User: What is the target, and where does the binder sit?

Model: It is glucose-1-phosphate thymidylyltransferase from Actinomycetes. A helical minibinder of 65 residues lies across its loops, strands and a helix near the C-terminus. All structures and binding effects here are computed estimates that experiments would have to confirm.

User: Here is the target: MTSTDFVGLVPAAGRGTRLSPLRYPKELLPIVYEPAEGGARLRPVAEYALESLARAGVGSAILVVAPWKLEVIGYLGDGRHLGVDVAYLFQEEARGLACALDLARGWTRGRHVVFAMPDTIFTPSDALTRLRGVYEETGADLALAVFPTRDAHRLGPVVTRGDRVRRVFDKPADPPVMNTWGAAIWTDAFADLLHEGLRETTGDSGDAGTTGTAGTAGTTAGEPVLGHYFDLAVRRGLRVHAVEFPDGSFQDVGTPLGVRRSVEGPSLLAVGP

And the starting binder, our first parent sequence: MSIRELREIWERIRESAMENFTLEDRRDFLRGIMEVFKRFLRANYGDDPEAKELIRKMEDDFRSL

Predicted complex (target, then binder):
Amino acid sequence: MTSTDFVGLVPAAGRGTRLSPLRYPKELLPIVYEPAEGGARLRPVAEYALESLARAGVGSAILVVAPWKLEVIGYLGDGRHLGVDVAYLFQEEARGLACALDLARGWTRGRHVVFAMPDTIFTPSDALTRLRGVYEETGADLALAVFPTRDAHRLGPVVTRGDRVRRVFDKPADPPVMNTWGAAIWTDAFADLLHEGLRETTGDSGDAGTTGTAGTAGTTAGEPVLGHYFDLAVRRGLRVHAVEFPDGSFQDVGTPLGVRRSVEGPSLLAVGP
Amino acid sequence: MSIRELREIWERIRESAMENFTLEDRRDFLRGIMEVFKRFLRANYGDDPEAKELIRKMEDDFRSL
């Protein structure tokens, strides 16, 4: 595997209900504090994701953006200042993470996808580098970076046996484990599974002319949930691995509380090591 | 990032938070933003009167939530 065989995929098209009343692009919130010569830099959250991809040797990334995210394009530009060549795909309507990722399928075919969220900060800062190493070593179809959290009921807990994933949950009221996935790498096998799973969930299998609503029971209203497709991958027999970072941290700065917590304590967000 | 740019960002996000967030959410969000902005201003601008004024304004805005 070479760096040209990997492509980053960063979904930045969501309105998200967690900060959706905010009319400032959450991806550009300038809350990453980085000490520098003669002072400090204050960086947008989205730069962390792109920098993490670059650190993992990923030379190009696709950002999925929507019309209300044009400021993100203006700020990030071609990405070269962060060490990543950036391309943009437009998604006209927010339909959740799963649909945003599926939009890119034709552009990522034949490559390994490194998925990172633009509103998440995690430690260690080389987590994507380590995830890539294990992904390549195991030949996984899907590898999840897994972090400890106290807020698993709001996130995506991952149950494992050894280094293999057994279950992935989404916002369970009573989490079986206090962790969450925070990033992932996958092959076309998972990308195809996601695509077909989305067609089945939406009734795109050719069930036109009926009520068509019977297949949507038990899903999030109107938006498919990405974690359910990680879980589906296990059920369909894909090789799904977890790379756990038990001494790491995961900070979701897509919520008001997450923003407060990201700046409490010693003052640095995960800018190093 | 200039003091003027940071003031404009603060005003934009403060106005939106006041209009759309619950009191608890706006306190959490704006406290986080204010603390990182204050640290940046102190590190980069020291005793600059405009930086001190912005810090005071953010503190006053927060106190008024």
């Amino acid at each position: 595997m070479t760096s040209t065989d990997f492509v980053g995929l960063v979904p930045a098209a969501g309105r998200g209900t967690r900060l959706s009343p905010l009319r400032y692009p959450k991806e550009l919130l300038p809350i990453v504090y980085e000490p520098a010569e003669g002072g400090a830099r204050l960086r947008p959250v989205a730069e962390y994701a792109l920098e993490s991809l670059a650190r993992a040797g990923v030379g190009s990334a696709i950002l999925v953006v929507a019309p209300w995210k044009l400021e993100v394009i203006g700020y990030l530009g071609d990405g070269r200042h962060l060490g990543v060549d950036v391309a943009y795909l437009f998604q006209e309507e927010a339909r959740g993470l799963a649909c945003a990722l599926d939009l890119a399928r034709g552009w990522t075919r034949g490559r390994h996808v490194v998925f990172a969220m633009p509103d998440t900060i995690f430690t260690p800062s080389d987590a994507l580098t380590r995830l890539r190493g294990v992904y390549e070593e195991t030949g996984a179809d899907l590898a999840l970076a897994v972090f400890p959290t106290r807020d698993a009921h709001r996130l995506g807990p991952v149950v494992t046996r050894g280094d293999r994933v057994r279950r992935v949950f989404d916002k369970p009221a009573d989490p079986p484990v206090m962790n969450t996935w925070g990033a992932a790498i996958w092959t076309d096998a998972f990308a195809d599974l996601l695509h077909e799973g989305l067609r089945e969930t939406t009734g795109d299998s050719g069930d036109a002319g009926t009520t068509g609503t019977a297949g949507t029971a038990g899903t999030t209203a109107g938006e498919p949930v990405l974690g359910h497709y990680f879980d589906l991958a296990v059920r369909r027999g894909l090789r799904v691995h977890a790379v756990e970072f038990p001494d790491g941290s995961f900070q979701d700065v897509g919520t008001p509380l997450g923003v407060r917590r990201s700046v409490e304590g010693p003052s640095l967000l995960a800018v190093g090591p | 990032m200039s003091i003027r740019e940071l003031r404009e960002i603060w005003e934009r996000i403060r106005e939106s938070a006041m209009e759309n967030f619950t009191l608890e959410d706006r306190r959490d969000f704006l406290r986080g933003i204010m603390e990182v902005f204050k640290r940046f201003l102190r590190a980069n601008y020291g005793d600059d009167p405009e930086a001190k004024e912005l810090i005071r304004k953010m503190e006053d805005d927060f106190r008024s939530l």

Binder V36, in helix 2, touches target I31, L42 and V263. Does V36I reduce binding?

Model: No, predicted binding holds. Isoleucine keeps target I31 and V263 and trades L42 for L269, apparently an even exchange. The parent sequence stays.

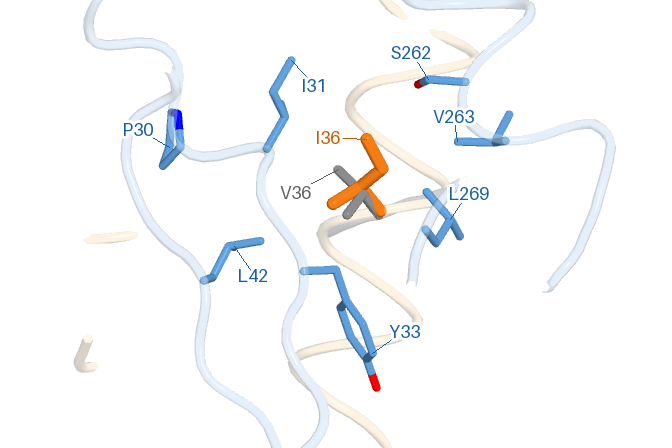
V36I near target I31, L42, V263 and L269, with the old side chain gray, the new one orange and target residues blue. Each close-up shows one of several predicted models, with close polar atoms joined by dashes; the text counts only contacts that most of the models share.

User: Binder loop residue F21 contacts target L19, P21, L22 and P256. True or false: with F21L, the design binds less well than the parent sequence.

Model: False; it should bind just as well. Leucine retains only target L19, so the contacts don't explain the tolerance. The swap isn't kept.

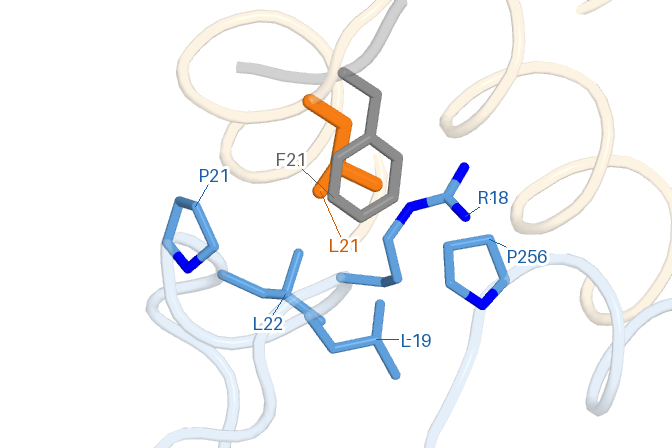
F21L beside target L19, P21, L22 and P256.

User: In helix 2, binder F29 nestles among target L19, L22, L29, P256 and V259. Could F29S weaken the interaction?

Model: Yes, it likely does, and it is dropped. Serine reaches only target P256, and is probably too small and polar for this hydrophobic hollow.

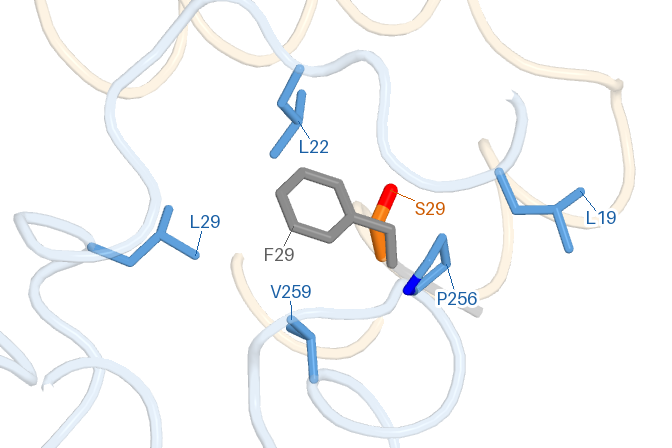
F29S among target L19, L22, L29, P256 and V259.

User: Binder R31, in helix 2, grazes target R260. Does R31Y reduce binding?

Model: No, it increases predicted binding. Tyrosine lies against target R260 and V263, plausibly adding buried surface while removing a positive charge beside an arginine. This becomes the parent sequence.

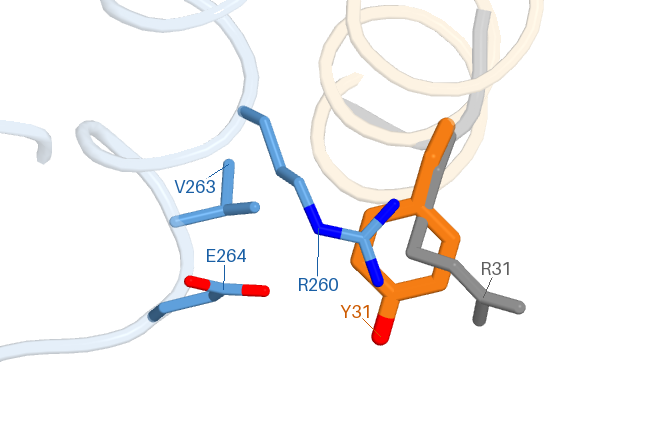
R31Y near target R260, V263 and E264.

User: Binder S16, in helix 1, touches target L22 and hydrogen-bonds to the R23 backbone. Binder G32, in helix 2, skims target V259, R260 and V263. True or false: S16L with G32W weakens binding.

Model: True, predicted binding falls sharply, so both are discarded. The binder cannot be placed reliably. Extra bulk may prevent a close approach, though either swap could be responsible.

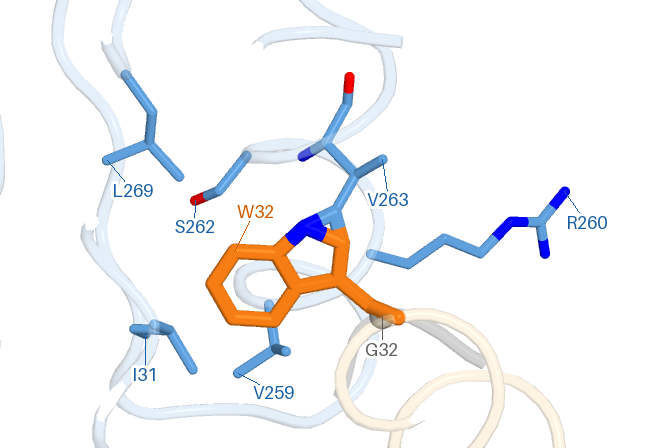
G32W near target V259, R260 and V263.

User: Binder R12, in helix 1, touches target Y24, hydrogen-bonds to the R23 backbone and pairs with E71. Could R12K, with S16W at the serine beside target L22 and R23, weaken the interaction?

Model: Yes, it probably does; neither is kept. Lysine makes no lasting contact, tryptophan only brushes target R23 and Y24, and binder N20 and F21 lose contacts. Arginine's forked tip and serine's small size may both matter.

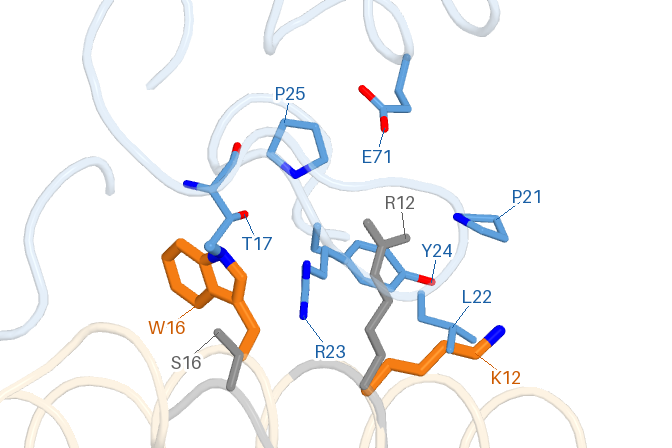
R12K and S16W near target L22, R23, Y24 and E71.

User: Binder R27, in helix 2, is only just within reach of target R260. Does R27K reduce binding?

Model: No, modelled binding holds. Lysine is equally peripheral and keeps the charge, which probably explains it. The parent sequence stays.

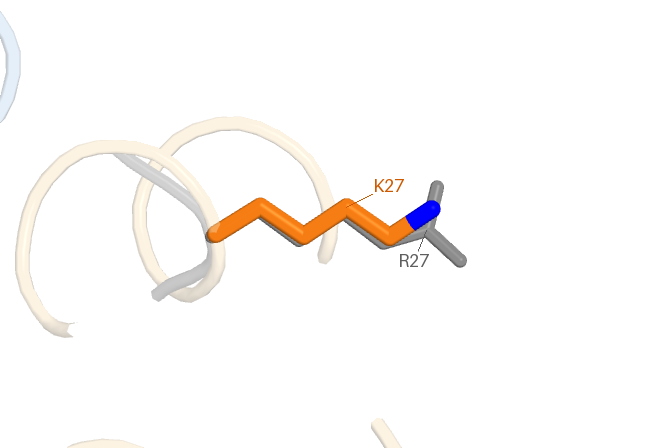
R27K, with no target residue close enough to draw.

User: Binder E19, in helix 1, forms a salt bridge with target R23. True or false: E19R costs binding.

Model: False; expected binding is about the same. The bridge disappears while binder S16 gains contact with target R23, so this charge pair seems dispensable. The swap is left out.

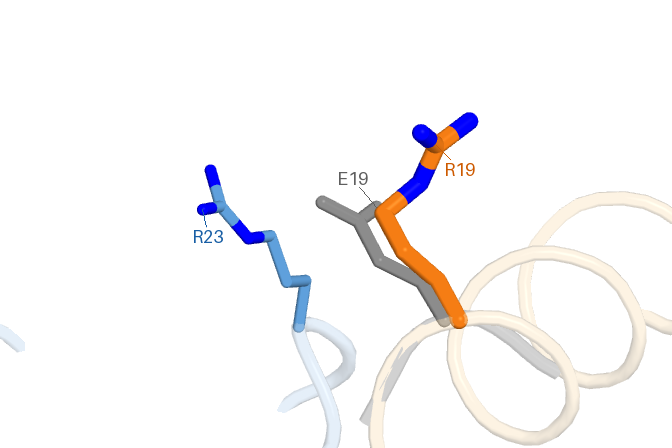
E19R beside target R23.

User: Binder F21 covers target L19, P21, L22 and P256. Binder N44, in helix 2, touches target G39 and hydrogen-bonds to the A40 backbone. Could F21S with N44I weaken the interaction?

Model: Yes, that is the prediction, and both are dropped. Serine merely grazes target S20, while isoleucine touches G39 and A40 without the hydrogen bond. Lost hydrophobic cover is a plausible cause, but neither swap is isolated.

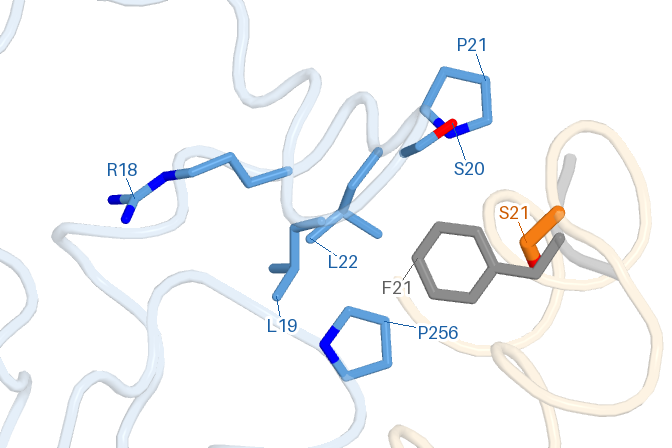
F21S near target L19, S20, P21, L22 and P256.

User: Does N44W alone, at that asparagine beside target G39 and A40, reduce binding?

Model: No, computed binding holds. Tryptophan rests on target G38 and G39, suggesting that there is room and the hydrogen bond is optional. The parent sequence stays.

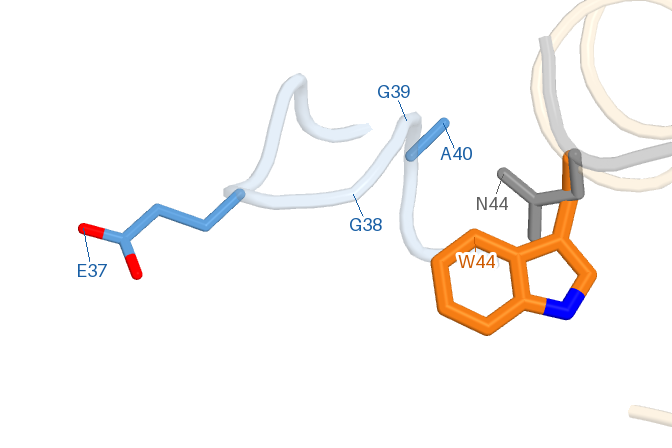
N44W beside target G38, G39 and A40.

User: Binder I33, in helix 2, contacts target V259. True or false: I33M binds less well than the parent sequence.

Model: False; it is predicted to bind better. Methionine reaches target L29 and I31 as well as V259, its longer, flexible chain probably filling the hydrophobic patch more fully. It joins R31Y in the parent sequence.

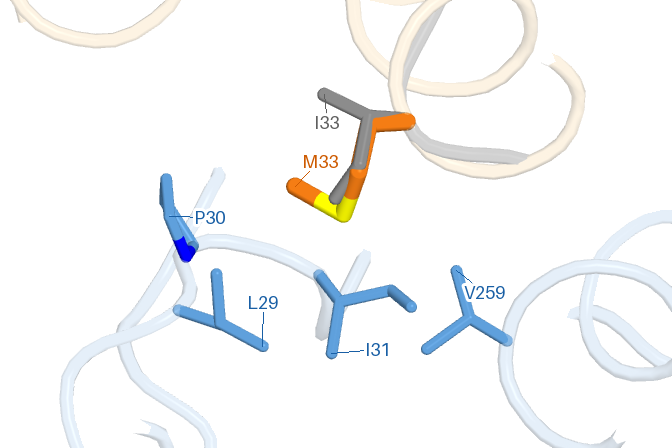
I33M among target L29, P30, I31 and V259.

User: Binder G32 skims target V259, R260 and V263, and binder V36 now touches target I31 and Y33. Could G32V with V36Y weaken the interaction?

Model: Yes, the modelled loss is large, and both are discarded. Valine presses on glycine's three neighbors, while tyrosine adds target L42, V263 and a hydrogen bond to S262. Yet binder I9, D28 and F29 each lose a contact, so the added bulk may wedge the partners apart.

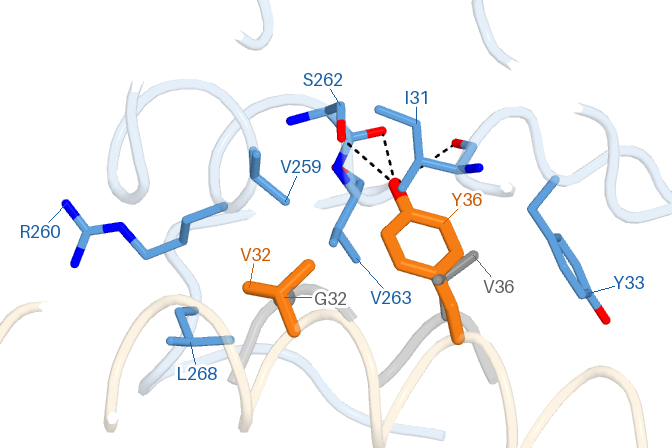
G32V and V36Y near target I31, Y33, V259, S262 and V263.

User: Binder I9, in helix 1, meets target Y24 and P30. Binder F40, in helix 2, meets target Y33, A40, R41 and L42. Does I9V with F40L reduce binding?

Model: No, it should hold. Both smaller side chains keep those partners, so hydrophobic character may matter more than exact size here. Neither is carried forward.

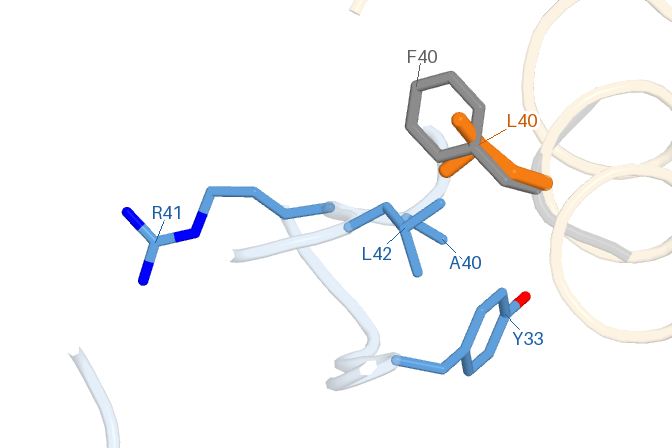
F40L beside target Y33, A40, R41 and L42.

User: Binder N44 still touches target G39 and hydrogen-bonds to the A40 backbone. True or false: N44T weakens binding.

Model: False; predicted binding is similar. Threonine keeps just the hydrogen bond, again suggesting a permissive position. The parent sequence stays.

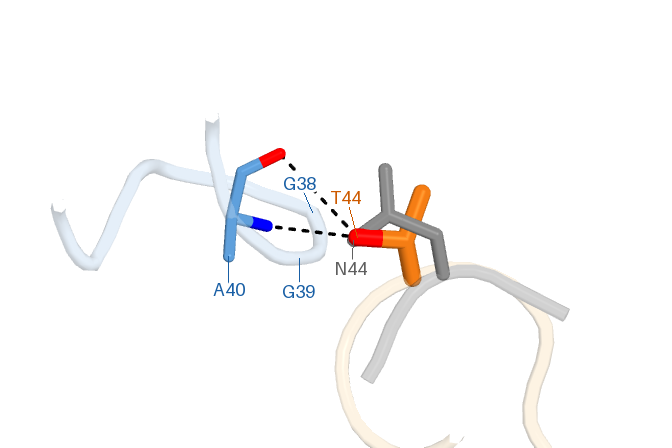
N44T near target G38, G39 and A40.

User: Binder N20, in helix 1, touches target P21 and hydrogen-bonds to its backbone. Binder D61, in helix 3, makes no lasting target contact. Could N20V with D61L weaken the interaction?

Model: Unlikely; they should strengthen it, and both enter the parent sequence. Valine touches target P21 without the hydrogen bond, leucine stays off the interface, and binder S16 loses contacts with target P21 and L22. The contacts don't explain the gain, and neither swap can take sole credit.

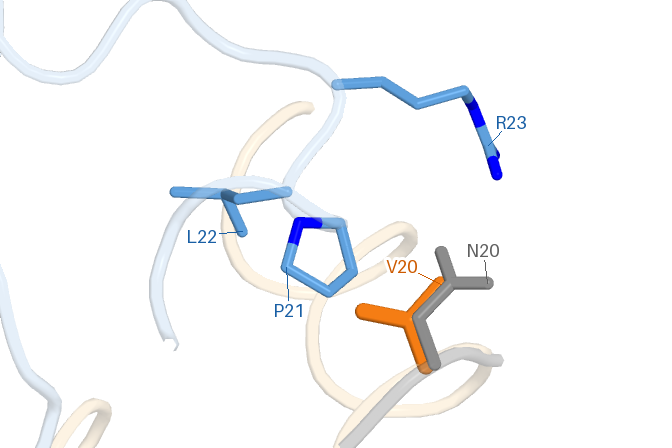
N20V beside target P21, L22 and R23.

User: In helix 2, binder F37 contacts target P30 and L42, and binder F40 contacts target A40, R41 and L42. Does F37T with F40Y reduce binding?

Model: No, expected binding holds. Threonine loses touch with the target, while tyrosine keeps its partners and adds target Y33, perhaps compensating. The parent sequence stays.

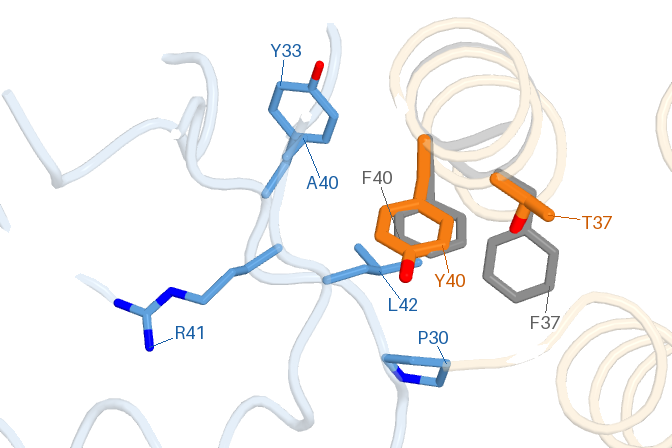
F37T and F40Y near target P30, Y33, A40, R41 and L42.

User: Binder I13, in helix 1, leans on target Y24. True or false: I13D binds less well than the parent sequence.

Model: True, by prediction, so it is dropped. Aspartate touches and hydrogen-bonds to target Y24, but binder I9 loses Y24, and binder R12 loses its links to target R23 and E71. A charge here probably unsettles the surrounding packing.

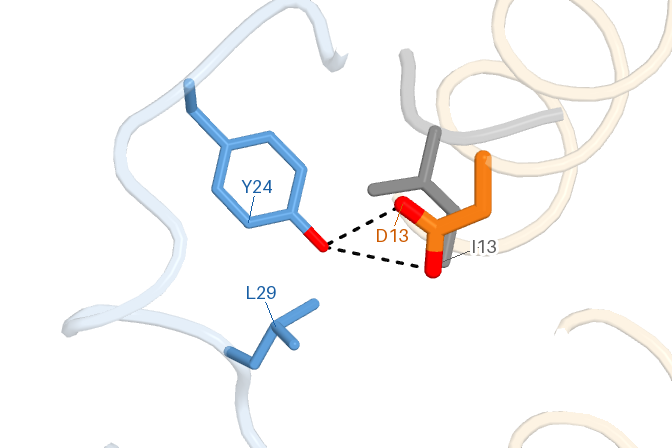
I13D near target Y24 and L29.

User: Which design is best overall?

Model: The one carrying N20V, R31Y, I33M and D61L. It is predicted to bind far better than the start, with a confidently modelled interface.

Its sequence is: MSIRELREIWERIRESAMEVFTLEDRRDFLYGMMEVFKRFLRANYGDDPEAKELIRKMEDLFRSL

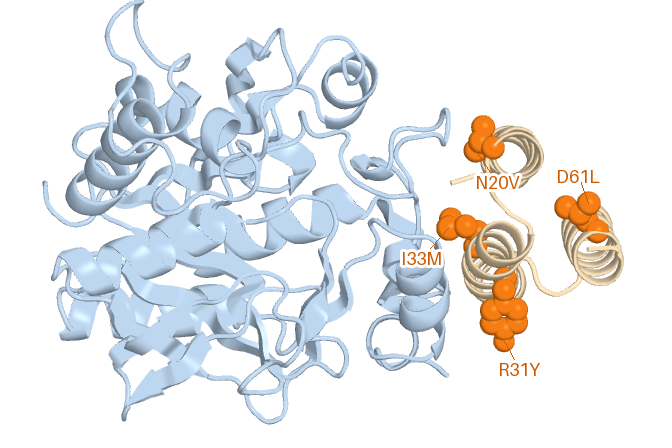
The final complex, with the target pale blue, the binder pale orange and side chains that differ from the start as orange spheres.

User: What does this target want from a binder?

Model: The predictions favor a hydrophobic center: binder F29 against target L19, L22, L29, P256 and V259, a flexible M33 beside it, and an aromatic Y31 over target R260 and V263. They also favor hydrophobic residues at binder 13, by target Y24, and probably at 21, where leucine suffices. Binder R12, paired with target E71, and the combination of V20 and L61 look worth keeping, although those positions change only in paired swaps.

Binder positions 9, 36 and 40 accept similar hydrophobic side chains, while 19, 27 and 44 appear forgiving. The predictions argue against serine at 29 and aspartate at 13. They also caution against enlarging binder S16 or G32: every design that does so fares worse, far worse for G32, though always alongside a second swap.